Redesigning a minibinder for a Mor transcription activator domain

The starting design is a 92-residue minibinder with three helices, set against a largely helical surface of a Mor transcription activator domain-containing protein from Candidatus Epulonipiscium sp. All structures and outcomes here are computed predictions, with no binding measured.

Target: MLIKSCNADNLPEPYNLYAELIGVDKLYILSKELGGTAIYIPKTQYLLKEVMEAQLKKEFDGGNYKKLAQKYNVCEKTIRNWLKN

Starting design: SPEARRAAKLRHQFQMLLILVVGAVARTKLLERAAPPDDERERRRIREMKRENARLDELLEEVQGSEDLDEIQQLNVEMATTIMKVEKKLAQ

Here is the predicted structure of the unmutated complex.
Amino acid sequence: MLIKSCNADNLPEPYNLYAELIGVDKLYILSKELGGTAIYIPKTQYLLKEVMEAQLKKEFDGGNYKKLAQKYNVCEKTIRNWLKN
Amino acid sequence: SPEARRAAKLRHQFQMLLILVVGAVARTKLLERAAPPDDERERRRIREMKRENARLDELLEEVQGSEDLDEIQQLNVEMATTIMKVEKKLAQ
Repeated sequence: MLIKSCNADNLPEPYNLYAELIGVDKLYILSKELGGTAIYIPKTQYLLKEVMEAQLKKEFDGGNYKKLAQKYNVCEKTIRNWLKN
Repeated sequence: SPEARRAAKLRHQFQMLLILVVGAVARTKLLERAAPPDDERERRRIREMKRENARLDELLEEVQGSEDLDEIQQLNVEMATTIMKVEKKLAQ
């Protein structure tokens, strides 16, 4: 059975309600990746920092804070903070 | 091994980004349901977020189909930047 062929109406509560909000395909990916686990979710900014740090270090030239802030659509303070340490 | 540690880190990043994608998609849907049909500014904001959310769906699929750690890293960066666009619009 392919999960992608199911729609939200074929799932029992509460999963039909989740599928209505996010789509059956993302509900499946969540179940596959994280099903049966308890997780701590850090603040959004901290998560994004962890993902962006290596890329920013490659692109940083010693002074291009404003350009990086524009490119990545964050304030300059955020770029300065992410490049610290 | 260093390669195994890198793969685990990138998978953890993907899992966390997946949570943020889910949150962005759910909040966009709730805003759409609540938006007045004649509020054109709000409808345009929602359309823009939906376009970014569609890109996020594509990126999720690309990560799942990849075994190349450099590619996964770049896809995670693109997911993060796209999430930042949606989050900024959600905060308006």

Helix 1 of the binder makes most of the contacts. Its L18, I19, L20 and V22 lie against nonpolar target residues including I22, L30, L34 and L47, while its R11 and Q15 make polar contacts with target E33. Helix 2 runs past target K26 and I29, and helix 3 covers target M52, Y72 and W82. Each step makes a few changes to the working design, the best binder so far, and is compared with it.

Step 1 combines V25K, L30V and Q74T, and ranks worse. Binder V25 rests against target I22 and K26; lysine keeps the first contact but brings a positive charge close to K26, which may be unfavorable. The shorter V30 hardly reaches target L21, and T74 loses the faint contacts that glutamine had. The starting design stays.

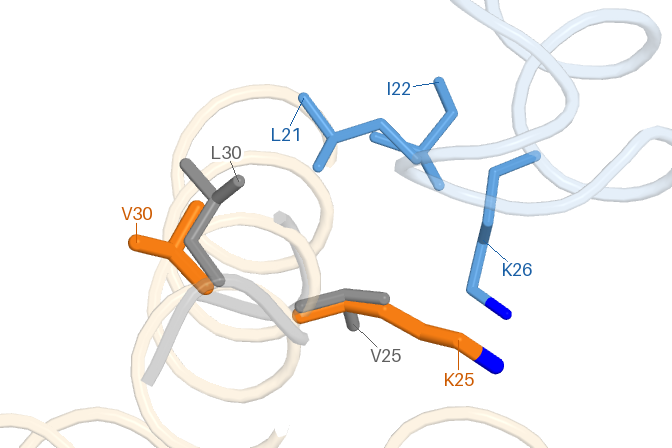
V25K and L30V near target L21, I22 and K26, with old side chains gray, new ones orange and target residues blue, as in all close-ups. Only one of the repeated predictions is pictured each time, with dashes for its possible hydrogen bonds; some don't hold up in repeat predictions, and the text doesn't count them.

In step 2, V22I and V77T leave the ranking about level. The binder's new isoleucine keeps target I22 and L30 and also reaches K26. Threonine, similar in shape to valine, meets the same target M52 and Q55. Both swaps seem tolerated, but neither is kept.

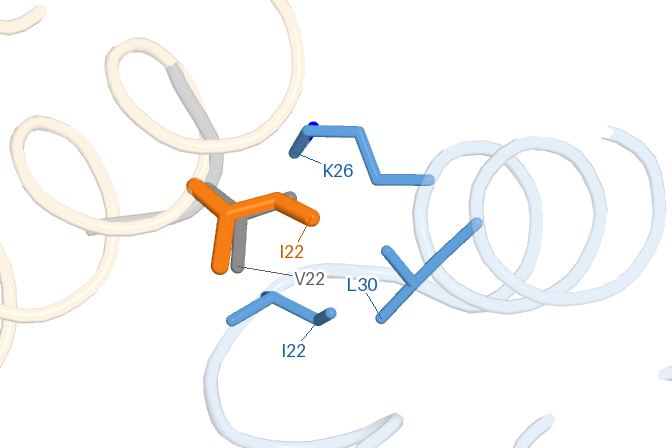
V22I beside target I22, K26 and L30.

Step 3, with M16V, L17Q and A26F, is inferior by the score. Binder V16 still meets target L47 and adds P42, but polar Q17 only grazes target V51, where leucine sat snugly. F26 stays on target L21 while binder K29 and L30 lose it, so the bulky ring may be displacing its neighbors. The changes are dropped.

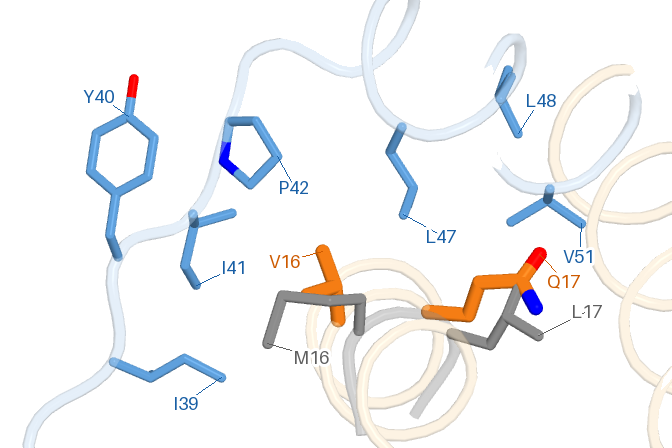
M16V and L17Q with target P42, L47 and V51.

Q64M and Q73H, in step 4, rank better. On helix 2, glutamine touched only target I29, whereas methionine also lies along K32 and E33, plausibly against the nonpolar stems of those charged side chains. On helix 3, H73 replaces a marginal contact with target A54 with a hydrogen bond to Q55. Either could explain the gain, and both enter the working design.

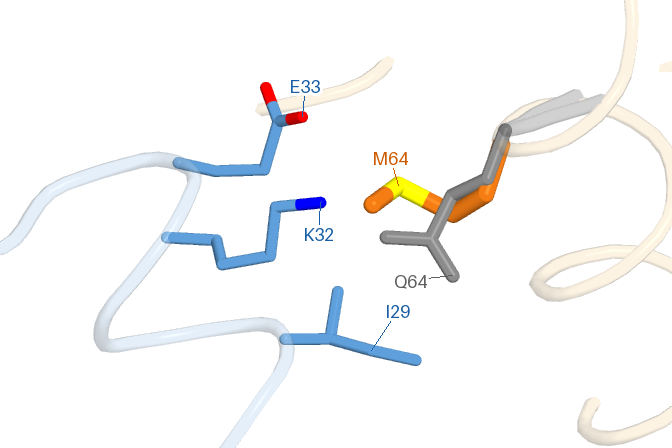
Q64M alongside target I29, K32 and E33.

Step 5 tries L20V and E61V, and the score hardly moves. Leucine fitted against target T44, L47 and L48, while valine just brushes the first two. V61 removes a negative charge near target D25 and makes no lasting contact. Less repulsion may offset poorer packing, or both effects may be small. The working design stands.

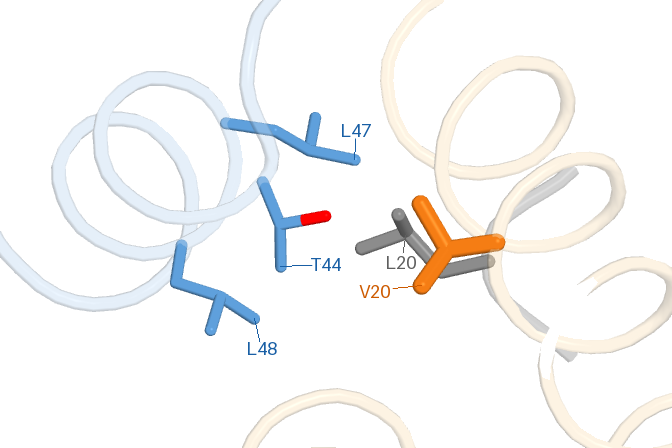
L20V near target T44, L47 and L48.

With L60I and K88Y, step 6 ranks worse. Binder L60 lay against target K26 and I29, but isoleucine, branched closer to the backbone, scarcely meets I29. Nearby binder M64 also loses target K32 and E33. Y88 sits closer against target N73 than lysine did, yet that apparently cannot make up for a looser helix 2. Neither change is kept.

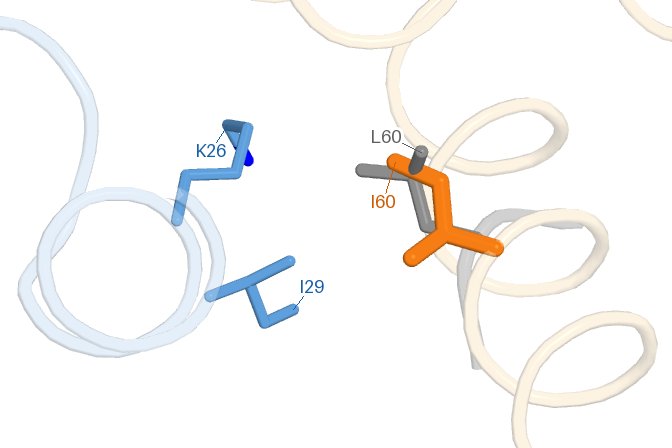
L60I next to target K26 and I29.

Step 7 brings I19V, A80L and M84V, and is far superior by the score. Binder L80 retains alanine's contacts with target V51 and M52 and extends to Q55 and Y72. V84 only skims the patch that methionine filled, and V19 keeps target I41 while trading L34 and I39 for L47. Elsewhere, binder Q13 switches its hydrogen bond from target E50 to Q55, and binder R27 gains one to target T44. This suggests a better overall fit from redistributing bulk, though no single change can be credited. All three carry forward.

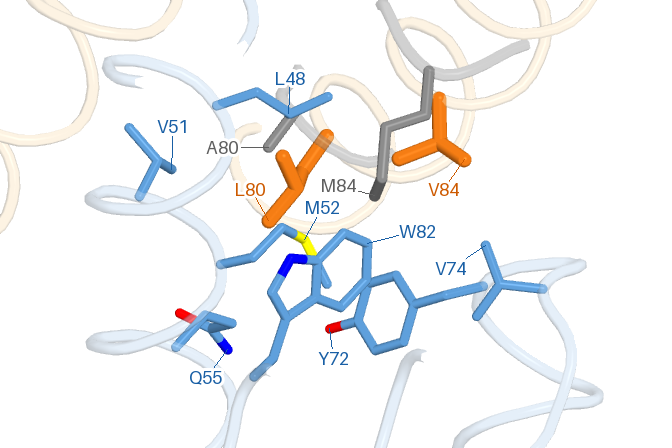
A80L and M84V among target L48, V51, M52, Q55, Y72 and W82.

R11M and R27K make step 8 rank far worse. Position 11 has only a faint contact with target E33 before and after. Lysine at 27 loses arginine's hydrogen bond and packing with target T44, perhaps for lack of reach. Binder Q13 and Q15 also lose hydrogen bonds to target Q55 and E33, so the cost may be spread along helix 1. Both arginines stay.

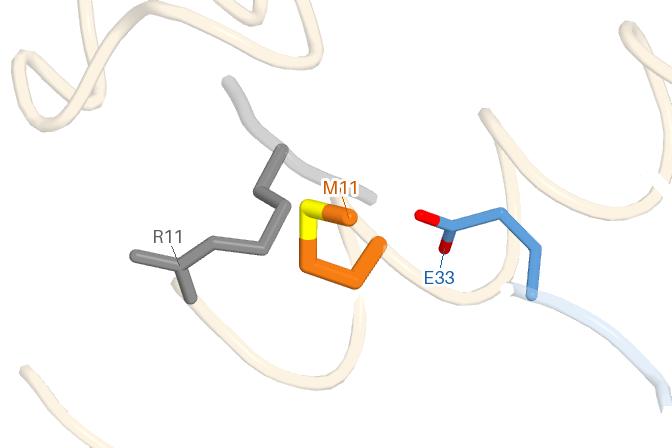
R11M beside target E33.

Step 9, D57K with T81Y, is far inferior by the score. The prediction no longer places the binder reliably, so new contacts cannot be read. Binder D57, though close to target D25, formed a salt bridge with K26, which lysine would repel. Tyrosine may also be too large where binder T81 met target Y72. The pair is discarded.

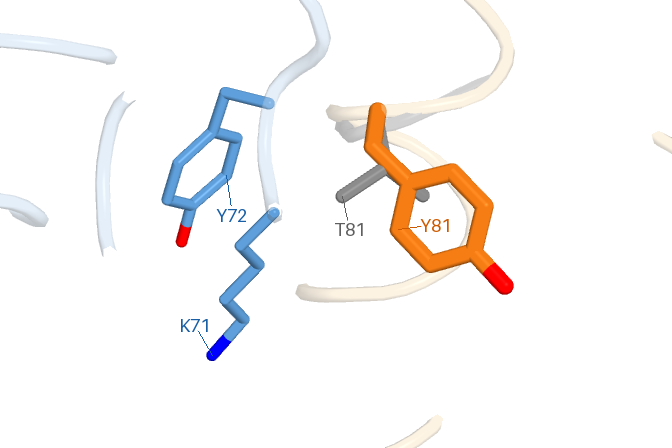
T81Y, laid onto the earlier design's pose, near target K71 and Y72.

Step 10 pairs L18W with K88Q and ranks far worse. Tryptophan keeps target I29 and L30 but exchanges E33 for K26, and binder F14 and Q15 lose their hold on E33 too. The large ring may push this part of helix 1 out of position. Q88 adds a hydrogen bond to target N73, but the working design remains ahead.

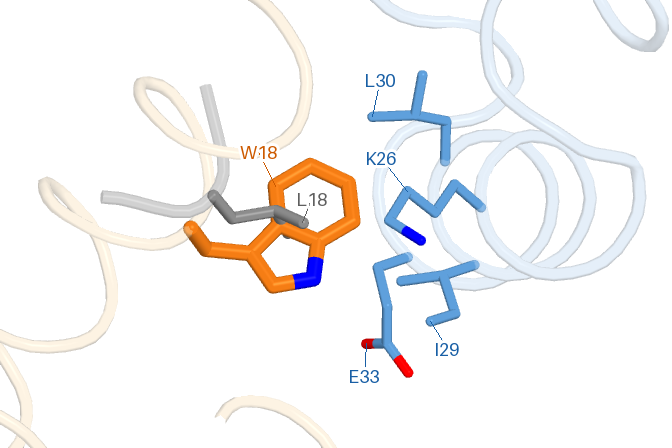
L18W among target K26, I29, L30 and E33.

K29E and V84L, in step 11, rank about the same as the working design. Binder position 29 touches target L21 with either charge, suggesting that the side chain's stem makes the contact. L84 fits more fully than valine against target L48, M52 and Y72 and reaches W82, with no evident reward. Neither is adopted.

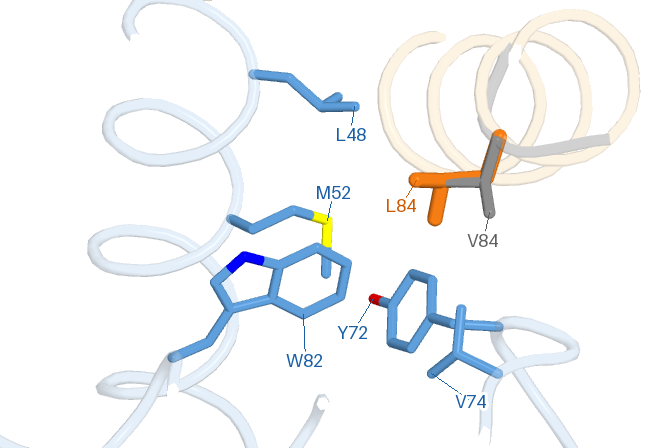
V84L facing target L48, M52, Y72, V74 and W82.

Step 12 introduces L17I, L18F and K29V; the result is far inferior by the score. Binder I17 trades a light touch on target V51 for one on L47, and V29 stays on target L21. Like tryptophan, F18 leaves target E33 for K26. The binder shifts on the target, and its Q13 loses the hydrogen bond to Q55. A ring again seems a poor fit at 18, though it is not tested alone. The set is dropped.

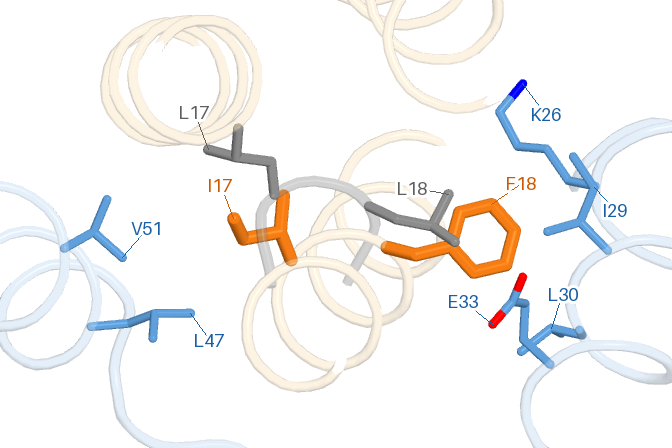
L18F and L17I with target K26, I29, L30, E33, L47 and V51.

In step 13, D57Y, L80F and K88L rank far worse, and the binder's placement becomes uncertain. The changes remove the groups that made a salt bridge to target K26 and a hydrogen bond to the backbone of target N73. They also put a rigid ring where leucine fitted among target V51, M52, Q55 and Y72. Any of these could be responsible, and none is kept.

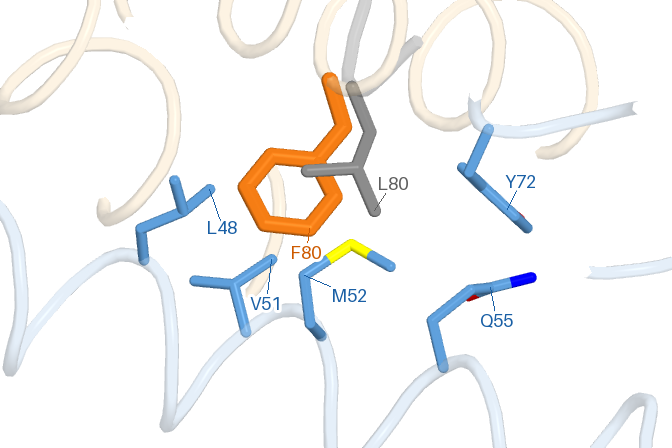
L80F, laid onto the earlier design's pose, near target V51, M52, Q55 and Y72.

Step 14, Q13Y with M16R, is superior by the score. Binder Y13 gives up glutamine's hydrogen bond to target Q55, but lies against V51 and bonds to its backbone. R16 keeps methionine's contact with target L47, leaves V51 and adds a salt bridge to E50. Binder L17 and L20 now settle against target V51, while binder L80 leaves it. Both new side chains combine a nonpolar body with a polar tip, which seems to suit this mixed surface. They join the working design.

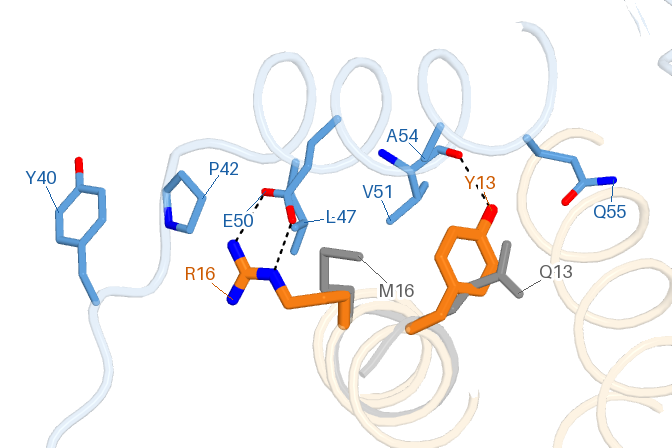
M16R and Q13Y beside target L47, E50, V51 and Q55.

L20A and L80R leave step 15 ranking far worse, with no dependable model of the complex. Alanine is probably too short to cover target L47, L48 and V51 as binder L20 did. Arginine would bring a charge to where binder L80 met target M52, Q55 and Y72. Both leucines stay.

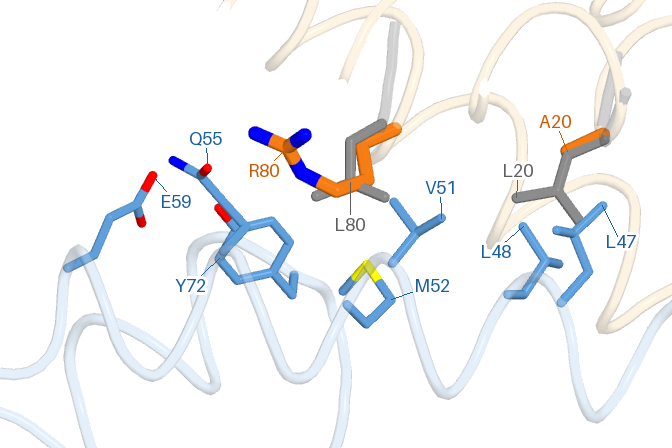
L80R and L20A with target L47, L48, V51, M52, Q55 and Y72.

Step 16 tests R11K and L20V and is far inferior by the score. Binder R11 has a salt bridge to target E33 in this working design, and lysine preserves it. V20 keeps target L47 and V51 but loses L48, and binder R16 slips off target L47. These small differences do not readily explain so large a drop, especially as L20V appeared tolerated in step 5. The pair is set aside.

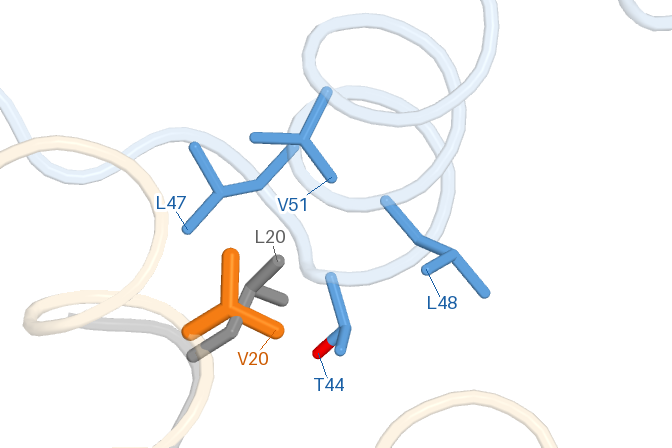
L20V near target T44, L47, L48 and V51.

For step 17, R11N and A26N rank far worse, and the binding position cannot be trusted. Short, neutral asparagine cannot replace the salt bridge from binder R11 to target E33. At 26 it would put a polar group against target L21, where alanine fitted. Either may contribute, and neither is retained.

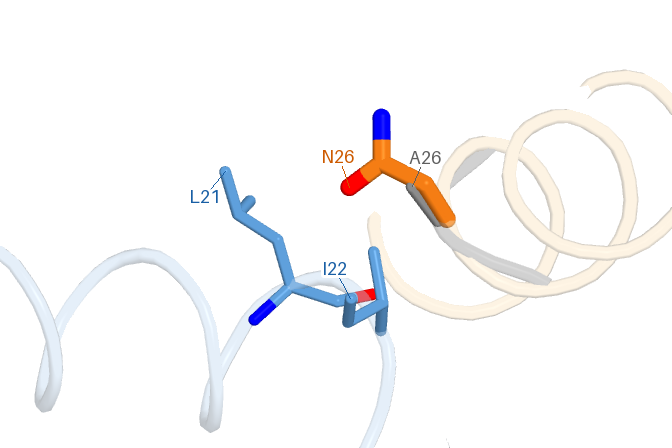
A26N next to target L21 and I22.

Step 18, with R11L and R16Q, ranks worse. L11 only grazes target E33, losing the salt bridge, and binder Q15 loses a hydrogen bond to the same residue. Q16 lies against target L47 and V51 but offers E50 a neutral hydrogen bond in place of a charge pair. Weaker pairing with both glutamates is a plausible cause, and the working design is unchanged.

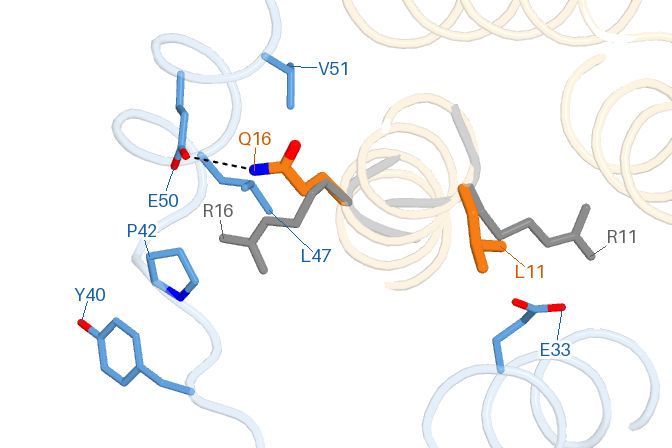
R16Q and R11L with target E33, L47, E50 and V51.

The best design overall comes from step 14 and carries Q13Y, M16R, I19V, Q64M, Q73H, A80L and M84V. It ranks far better than the start, and its interface is predicted with confidence.

Final design: SPEARRAAKLRHYFQRLLVLVVGAVARTKLLERAAPPDDERERRRIREMKRENARLDELLEEVMGSEDLDEIHQLNVEMLTTIVKVEKKLAQ

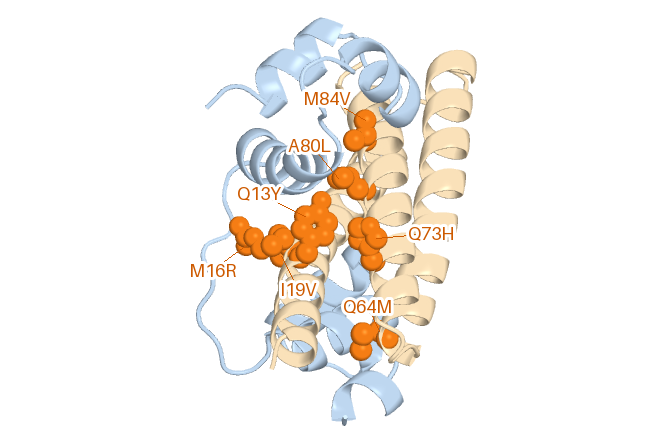
The whole final complex, with the target pale blue, the binder pale orange and side chains that differ from the start as orange spheres.

The predictions favor a binder with medium-sized aliphatic side chains at the center of helix 1: L18 against target I29 and L30, V19 against I41 and L47, L20 against L47, L48 and V51, and V22 against I22 and L30. The other helices extend this surface, with binder L60 and M64 over target I29 and binder L80 among target M52, Q55 and Y72. Position 84 appears to accept valine or leucine.

Around that core, the favored side chains match the target's polar groups: arginine at 11 and 16 for target E33 and E50, glutamine at 15 for E33, aspartate at 57 for K26, and tyrosine at 13 for the side chain and backbone of V51. Binder R27 also seems worth keeping.

The predictions argue against rings at binder position 18, a ring or charge at 80, alanine at 20, bulky or polar residues at 26, and lysine near target K26. Every variant replacing R11 or D57 also ranks worse. Since changes always come in groups, these preferences remain inferences about individual positions.